A lysine sits at the end of a loop in this target, a DUF4262 domain-containing protein, just ahead of a helix that carries a glutamate. Opposite charges thus lie almost side by side, with leucines around them. The binder facing this site is an antibody Fv. Every structure and every effect on binding described here comes from computation rather than from the laboratory.

Target: MEKIKAGIEHYGWYVIQVLEDDNNPPFGYSIGLFETFGHPEVLIVGLKLELIHSLINIIGEQIRNGETFQESHFYSDILTNYQCYFTSVNPESYNDYVYQAINYYNESNFPLLQYIYPTVKGIYPWEAEWPEEIAYLQPILGKSPYA

Starting design: VH: EVQLVQSGPELKKPGASVKVSCKASGYTFTDDSINWVRQAPGQGLEWMGWIIIRGNISTYADDFKGRFVFSLDTSVSTAYLQISSLKAEDTAVYYCERDYYYDNWGQGTLVTVSS VL: DIQVTQSPSSLSASVGDRVTITCITSTDDTLYSNWYQQKPGKVPKLLISGTTKLQPGVPSRFSGSGSGTDFTLTISSLQPEDVATYYCLQQYGESYTFGQGTKVEIK

Computed backbone of the complex, before any changes:
């Protein structure tokens, strides 16, 4: 907790990384984007932990520079030449993922977005072509897009 | 099967530049990262940094910020390490390595910097 | 970057002995440790990933443990083919740091 508080005070946010185990993919999330900028926290599931850390920092720097990422929107070029989608995380999923953020804010009453990434071929988890063998890596914790 | 094949040994003078290549085969190159590891003669392993191929993101260890640059050519599944303003202390074997889930190392590239 | 202290720097033990190698980091931010074996003239070989996950083909006498600042590789019964230098690789955020290595020899 002291590290998290100090990191937020010094840099504006802190990144939590959670190592995979036999039953769960790796994941990571921010703490402090809401306190510092009024922006939702960001959760990423199923990527390499080091990439998750880099992505949250990239997103955080864009937020520091005035960007706002909204639920139910696609965005390009957060990673150059790649798309992503943000969805609001359902409240029932908070305790499964963002325990240290709940502890920091003393409740689950902070906004949280899931960064949803496609395969290198541009296939998203809600698409029929999403590879079955990696389906467990990126559960969708909010609403999927259907325009 | 996965292979990382590095370019051959280099003999350079101080002040020159060198570019080491690491060609990947046997897996989808854009799904992983490439780590670069240095081993000076008779010395231990040093992690220099890594490049995340998806999105072309590089991270460098503190001692390797500046003269050391990672890059990619995804059209030929190849990662590169460029070292500028070579110094005698840059003499070492340079390895590329896939990410930590896999035991896939390049064979190493000896770079010798000598007047 | 973090500092990693690997100990011992060398050891000599008999066949069948239990061998323990320890890496201590300067911070408790290390999420996991990887362990590598390197024989002279060879590329390093990954033994343990994610602190405890034994790699395919690695004998079960190798095990890893630890958290926080202290991480350990154990060889439960040293064999002649285990003569090598061993390195931890400590994770920290987006970065890694190798320990300086432990040279293991047979008496």
């Amino acid at each position: 907790m002291e590290k998290i508080k100090a990191g937020i005070e010094h840099y504006g946010w802190y990144v939590i990384q959670v190592l995979e185990d036999d039953n769960n993919p790796p994941f990571g999330y921010s703490i402090g984007l809401f306190e510092t900028f009024g922006h939702p926290e960001v959760l990423i599931v199923g990527l390499k932990l080091e990439l998750i850390h880099s992505l949250i920092n990239i997103i955080g720097e864009q937020i520091r520079n005035g960007e706002t990422f909204q639920e139910s929107h696609f965005y390009s070029d957060i990673l150059t030449n790649y798309q992503c989608y943000f969805t609001s995380v359902n409240p029932e999923s908070y305790n499964d993922y963002v325990y240290q953020a709940i502890n920091y804010y003393n409740e689950s009453n902070f906004p949280l977005l899931q960064y949803i990434y496609p395969t290198v071929k541009g296939i998203y988890p809600w698409e029929a072509e999403w590879p079955e063998e990696i389906a467990y890596l990126q559960p969708i914790l909010g609403k999927s897009p259907y325009a | 099967e996965v292979q990382l094949v590095q370019s051959g040994p280099e003999l350079k003078k101080p002040g020159a530049s060198v570019k080491v290549s690491c060609k990947a085969s046997g897996y989808t190159f854009t799904d992983d990262s490439i780590n670069w590891v240095r081993q000076a003669p008779g010395q231990g392993l040093e992690w220099m940094g890594w490049i995340i191929i998806r999105g072309n993101i590089s991270t460098y260890a503190d001692d390797f910020k500046g003269r050391f640059v990672f890059s990619l050519d995804t059209s030929v599944s190849t990662a590169y390490l460029q070292i500028s303003s070579l110094k005698a202390e840059d003499t070492a074997v340079y390895y590329c390595e896939r990410d930590y889930y896999y035991d896939n190392w390049g064979q190493g590239t000896l770079v010798t910097v000598s007047s | 970057d973090i500092q990693v202290t690997q100990s011992p720097s060398s050891l000599s033990a008999s066949v069948g002995d239990r061998v323990t190698i320890t890496c201590i980091t300067s911070t408790d931010d290390t999420l996991y440790s990887n362990w590598y074996q390197q024989k002279p003239g060879k590329v390093p070989k990954l033994l343990i990933s994610g602190t405890t996950k034994l790699q395919p083909g690695v004998p079960s006498r190798f095990s890893g443990s630890g958290s926080g600042t202290d991480f350990t590789l154990t060889i439960s019964s040293l064999q002649p083919e285990d003569v090598a230098t061993y390195y931890c690789l400590q994770q920290y955020g987006e970065s890694y740091t190798f320990g300086q290595g432990t040279k293991v020899e047979i008496k």

Numbering runs sequentially along each chain. Binder residues carry VH or VL, and unprefixed residues belong to the target. The lysine is K48, initially paired with VH D32 and VH D99. The glutamate is E50, met by VH W50, VL Y32 and VL Y96. Each candidate is compared with the baseline, the best design so far.

## Candidate 1: VH 99 and VL 31

With VH D99E and VL L31Y, would the complex be more or less stable?

Prediction: Less stable. In CDR-H3, the longer glutamate still touches K48 but loses the aspartate's salt bridge. In CDR-L1, tyrosine keeps leucine's contact with Q17 and gives up L19. Either loss could matter, and the first shows that keeping a charge need not keep its pairing. The baseline stays.

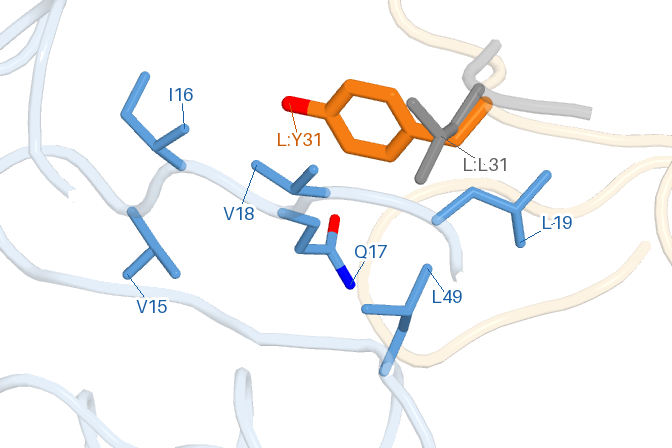
VL L31Y near Q17, L19 and L49, with the old side chain gray, the new one orange and target residues blue. The close-ups each come from a single predicted structure, whose polar contacts are dashed; some don't hold up in repeat predictions, and the text doesn't count them.

## Candidate 2: VL 28 and 50

Does the variant with VL D28L and VL G50D bind more tightly than the baseline?

Prediction: No, far less tightly. The variant cannot be placed reliably, so its contacts are unknown. Leucine cannot replace the salt bridge from VL D28 to K3, and VL G50, which grazes L19, becomes an acid near E20. Both are plausible costs, and neither edit is kept.

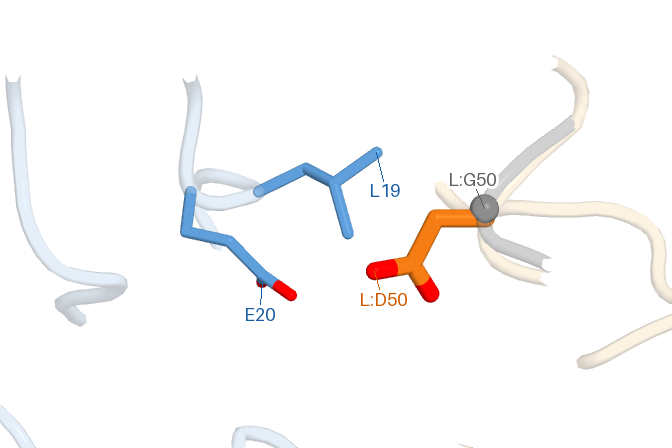
VL G50D near L19 and E20, with the variant laid onto the baseline's pose.

## Candidate 3: VH 59 and 100

Would VH T59A and VH Y100L change how the binder holds the target?

Prediction: No, essentially no change. VH 59 makes no lasting contact before or after, and VH Y100 only brushes L19, E20, L49 and E50 before leucine withdraws. Hydrogen bonds from VH Y101 to E20 and VL Y32 to E50 also go, without apparent cost. The baseline stands.

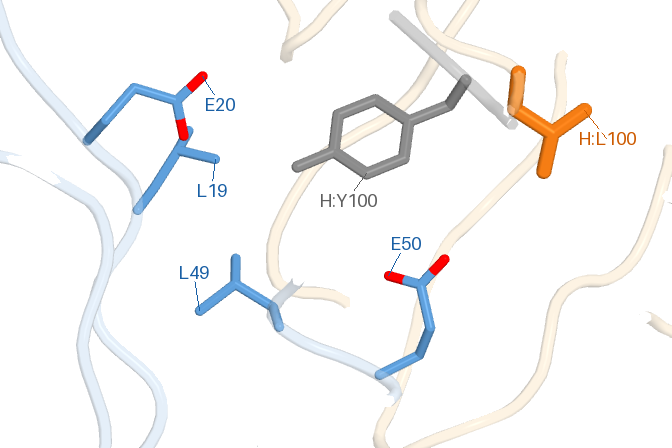
VH Y100L beside L19, E20, L49 and E50.

## Candidate 4: VH 57 and 100

If VH I57L and VH Y100R go in, is the complex more or less stable?

Prediction: More stable. In CDR-H2, a glancing isoleucine becomes a leucine that rests against I58 and L79. Moving the side chain's branch outward may suit this hydrophobic patch. VH R100 has no persistent contact yet, so the contacts point to leucine, though the pair is not separated. Both edits enter the baseline.

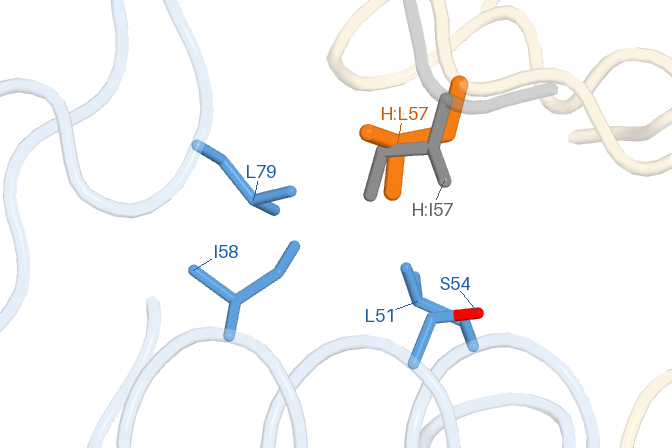
VH I57L among L51, S54, I58 and L79.

## Candidate 5: VH 99 and VL 31

Do VH D99L and VL L31I give a tighter binder than the baseline?

Prediction: No, a much weaker one, with no dependable placement on the target. Leucine removes the acid that pairs with K48, while isoleucine reshapes the side chain lying against Q17 and L19. These two positions have again changed together, so their shares remain unknown. Both edits are dropped.

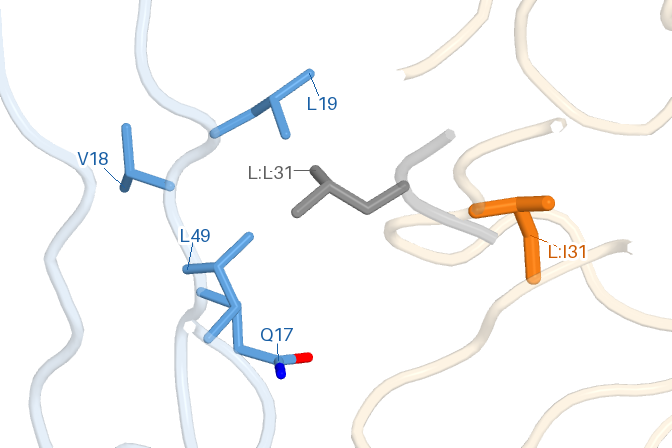
VL L31I near Q17, L19 and L49, overlaid on the baseline's pose.

## Candidate 6: VH 55 and 101

Would VH G55R and VH Y101T make any difference to binding?

Prediction: Yes, it becomes far weaker, and the binding arrangement is uncertain. VH G55 skims L79, T80 and Y82, where arginine may lack room. Threonine also removes the ring that VH Y101 lays against E20. The baseline is unchanged.

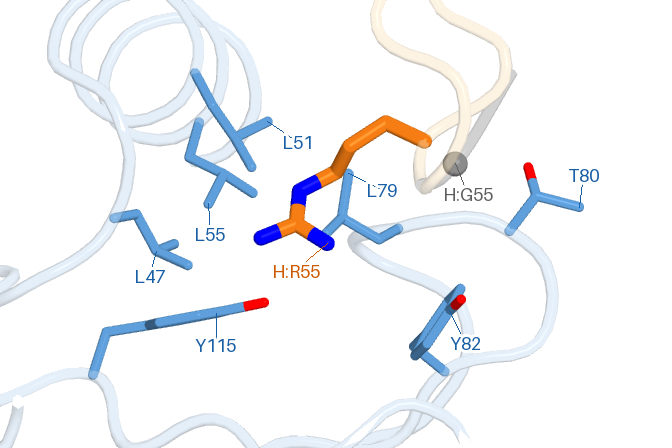
VH G55R near L79, T80 and Y82, overlaid on the baseline's pose.

## Candidate 7: VH 55 and VL 93

Is the complex more or less stable with VH G55S and VL G93L?

Prediction: Much less stable, and no trustworthy structure emerges. VL G93 in CDR-L3 hydrogen bonds to Q17 through its backbone. Glycine permits close approaches and turns that other residues resist, so even a small serine at VH 55 could be disruptive, as could leucine at VL 93. Both glycines stay.

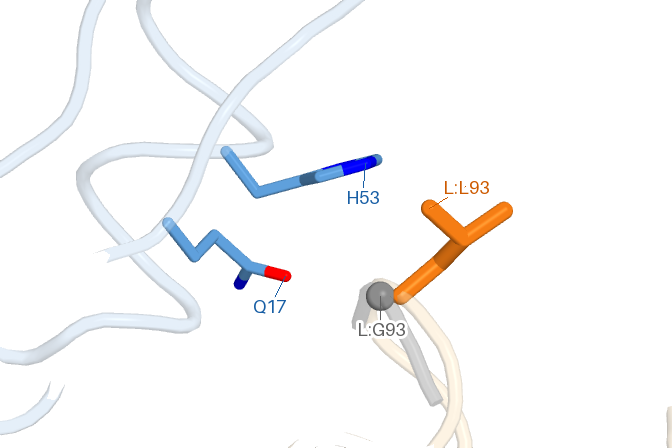
VL G93L near Q17 and H53, overlaid on the baseline's pose.

## Candidate 8: VH 29 and VL 94

Does the variant carrying VH F29Y and VL E94D bind more tightly?

Prediction: Yes, more tightly. The shorter acid at VL 94 gives up H53 and the backbone of S54, keeps a hydrogen bond to S54 and touches E50. In CDR-H1, VH Y29 begins to brush V120, E133 and I134, while VH D31 gains L47. A subtle reseating may help, but the contacts offer no clear explanation. Both edits are carried forward.

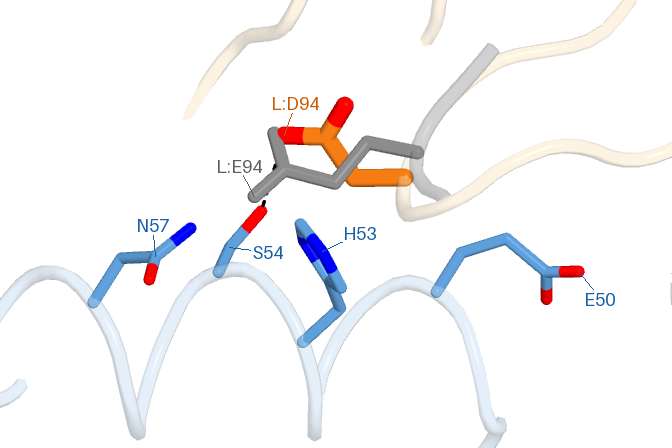
VL E94D beside E50, H53, S54 and N57.

## Candidate 9: VH 54 and 103

Would VH R54L and VH D103Y leave the binder binding any differently?

Prediction: Yes, more strongly. Leucine keeps arginine's contact with Y82 but cannot hydrogen bond to the P118 backbone. VH T30 takes over that bond and settles against L47 and Y117, suggesting that the smaller neighbor lets CDR-H1 move in. VH R100 and VH Y101 lose polar links to E20, and VH D99 is less snug against K48. VH 103 stays off the interface, though an indirect contribution is possible. This becomes the baseline.

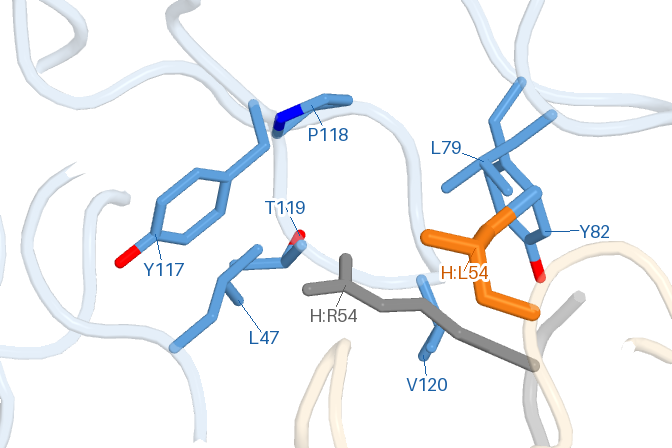
VH R54L near L47, Y82, Y117 and P118.

## Candidate 10: VH 33 and VL 28

Would VH S33R and VL D28E make the complex more or less stable?

Prediction: Less stable. Arginine gains a salt bridge with E50, but replaces serine's hydrogen bond to K48 with a positive side chain pressed against that lysine. VH R100 loses its hold on G46 and K48, perhaps through crowding. The longer acid at VL 28 also loses K3. Neither edit is kept.

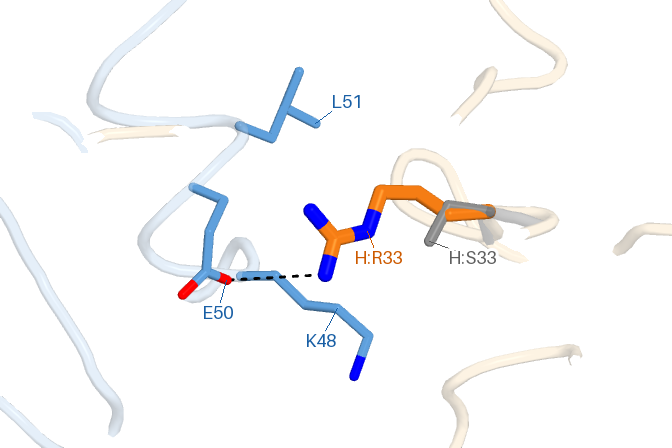
VH S33R beside K48, E50 and L51.

## Candidate 11: VH 31 and 100

Does a variant with VH D31G and VH R100Y bind more tightly than the baseline?

Prediction: No, less tightly. VH D31 touches L47 and bonds to the K48 backbone, whereas glycine only grazes them. VH R100 by now lies along L47 and K48 and bonds to the G46 backbone. Tyrosine contacts P26 and K48 without that bond. VH T30 also leaves L47, so a looser grip on this loop is the likely cost. The baseline holds.

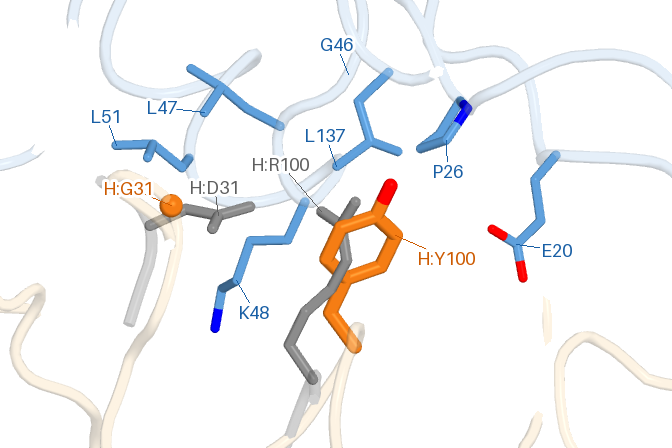
VH R100Y and VH D31G around P26, G46, L47 and K48.

## Candidate 12: VH 30 and 100

Would binding differ with VH T30I and VH R100Y?

Prediction: Yes, it would be far weaker. Isoleucine keeps Y117 and reaches L79 and Y82, but loses L47 and lacks a hydroxyl to bond with the P118 backbone. VH Y100 scarcely meets K48. Around E50, VL Y32 and VL Q91 lose contact and VH D99 brings a like charge close. New hydrophobic contact seems a poor trade for this polar network, and both edits are discarded.

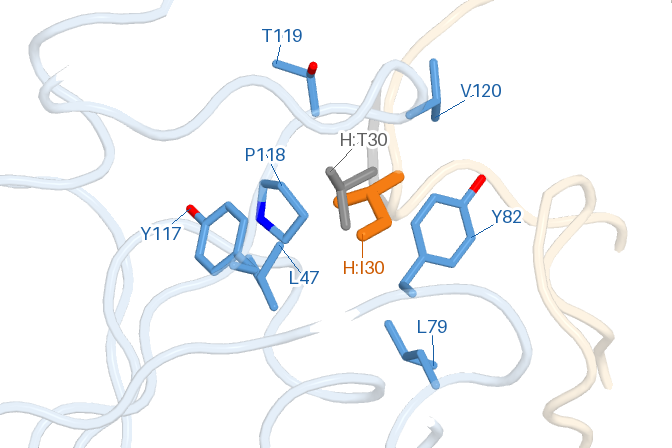
VH T30I among L47, L79, Y82, Y117 and P118.

## Candidate 13: VH 29 and VL 96

If VH Y29I and VL Y96R are introduced, is the complex more or less stable?

Prediction: Much less stable. VL R96 forms a salt bridge with E50, replacing a tyrosine that both cradles and hydrogen bonds to it. VH I29 loses I134, VH T30 leaves L47 and Y117, and VH R100 releases G46. VH D99 again nears E50. The new charge pair apparently cannot offset these disturbances, and the baseline stays.

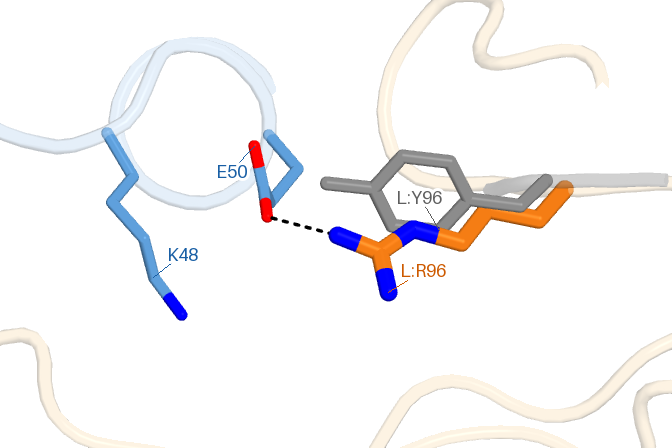
VL Y96R beside K48 and E50.

## Candidate 14: VH 27 and 29

Do VH Y27R and VH Y29W tighten binding?

Prediction: No, it is about as tight. Arginine swaps a faint touch on V120 for a salt bridge with E133. Tryptophan keeps I134 and adds P131 and E133, while VH T30 loses L47. Gains at the rim may be worth little, or may be cancelled by that loss. Neither edit is adopted.

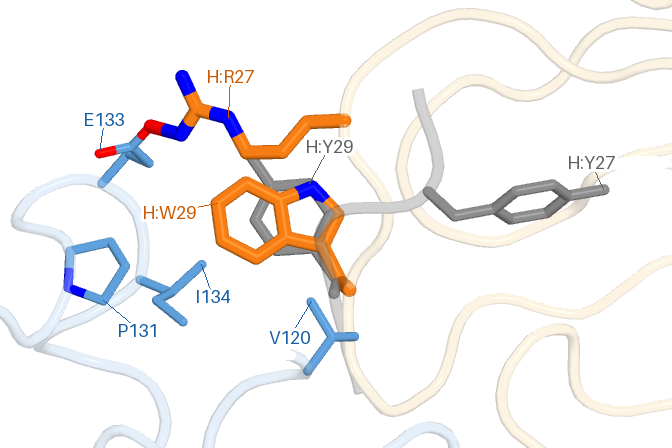
VH Y29W and VH Y27R near V120, P131, E133 and I134.

## Candidate 15: VH 31 and 50

Would VH D31W and VH W50R alter binding?

Prediction: Yes, it weakens sharply. VH W31 spreads over L47, Y117 and I134 but loses the bond to the K48 backbone. It may displace VH T30, which leaves L47 and Y117. VH R50 bonds to S54, abandoning tryptophan's broad contact with E50 and L51, and VH S33 lets go of K48. The baseline is retained.

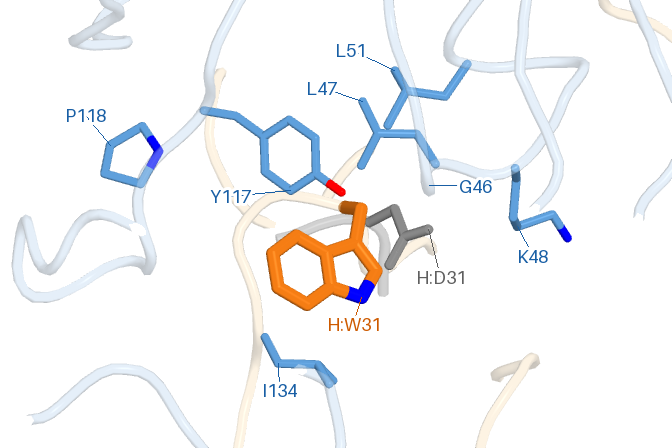
VH D31W among L47, K48, Y117 and I134.

## Candidate 16: VH 27 and VL 29

With VH Y27F and VL D29N, is the complex more or less stable?

Prediction: About equally stable. Either ring at VH 27 only skims V120. Asparagine turns a salt bridge with K3 into a hydrogen bond, which may suffice while VL D28 remains acidic. VL Y32 slips off L49. The baseline carries on without these edits.

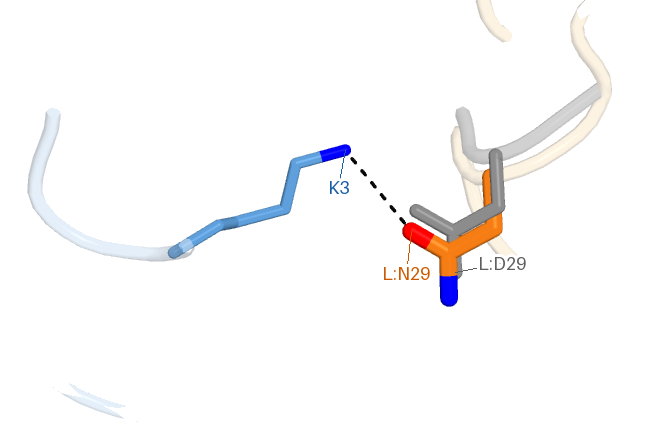
VL D29N beside K3.

## Candidate 17: VL 31 and 50

Does the variant with VL L31Q and VL G50P bind more tightly?

Prediction: No, about as tightly. Glutamine keeps Q17 and trades L19 for L49, while proline closes onto L19, possibly compensating. New hydrogen bonds from VL D29 to Y14 and VL Q91 to Q17 bring no clear gain. The baseline stays.

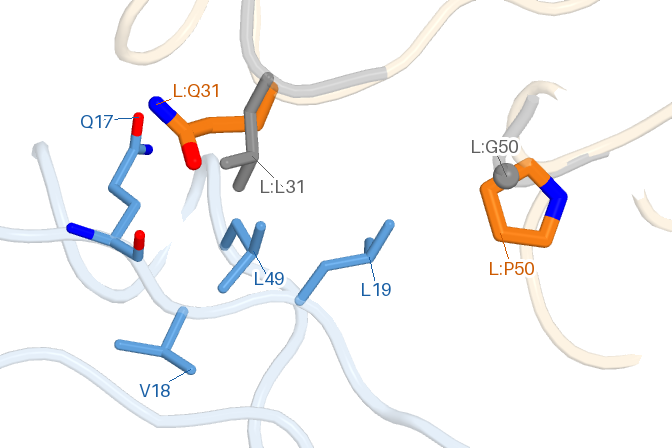
VL L31Q and VL G50P around Q17, L19 and L49.

## What this target wants

The best design is candidate 9, carrying VH F29Y, VH R54L, VH I57L, VH Y100R, VH D103Y and VL E94D. It is predicted to bind far better than the start, with a confidently modelled interface.

Final design: VH: EVQLVQSGPELKKPGASVKVSCKASGYTYTDDSINWVRQAPGQGLEWMGWIIILGNLSTYADDFKGRFVFSLDTSVSTAYLQISSLKAEDTAVYYCERDRYYYNWGQGTLVTVSS VL: DIQVTQSPSSLSASVGDRVTITCITSTDDTLYSNWYQQKPGKVPKLLISGTTKLQPGVPSRFSGSGSGTDFTLTISSLQPEDVATYYCLQQYGDSYTFGQGTKVEIK

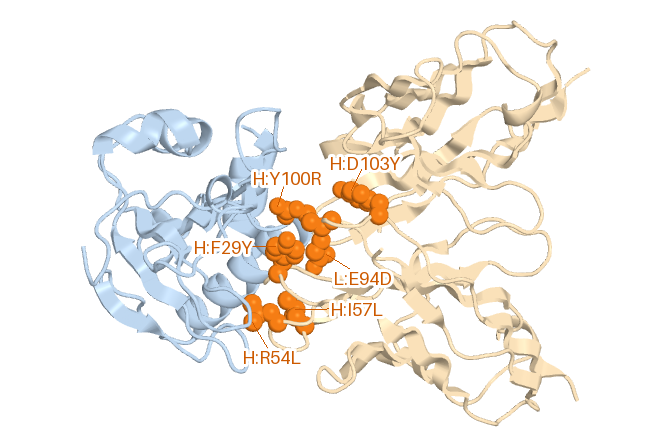
The whole final complex, with the target pale blue, the binder pale orange and side chains that differ from the start as orange spheres.

Because edits come in pairs, preferences at single positions are inferences. The predictions favor a close polar grip on the loop from G46 to K48: aspartates at VH 31 and VH 99, a small serine at VH 33 and arginine at VH 100. VH T30 joins that loop to Y117 and the P118 backbone, with VH Y29 against I134 nearby.

Around E50 they favor aromatic surfaces and neutral hydrogen bond donors, namely VH W50, VL Y32, VL Q91 and VL Y96, with a short acid at VL 94 reaching S54. The hydrophobic patch of L51, I58 and Y82 suits VH I52, VH L57 and VH L54. On the VL side, the predictions favor aspartate at VL 28 for K3 and nonpolar contact with L19.

The changes to avoid are lengthening the acids at VH 99 and VL 28, replacing the glycines at VH 55 and VL 93, adding hydrophobic bulk at VH 30 or VH 31, and crowding arginine toward E50. VH 27, VH 59 and VL 29 look more tolerant. No candidate that adds a salt bridge at an edited position is predicted to improve binding, which suggests that fit around the loop and helix matters more than extra charge pairs.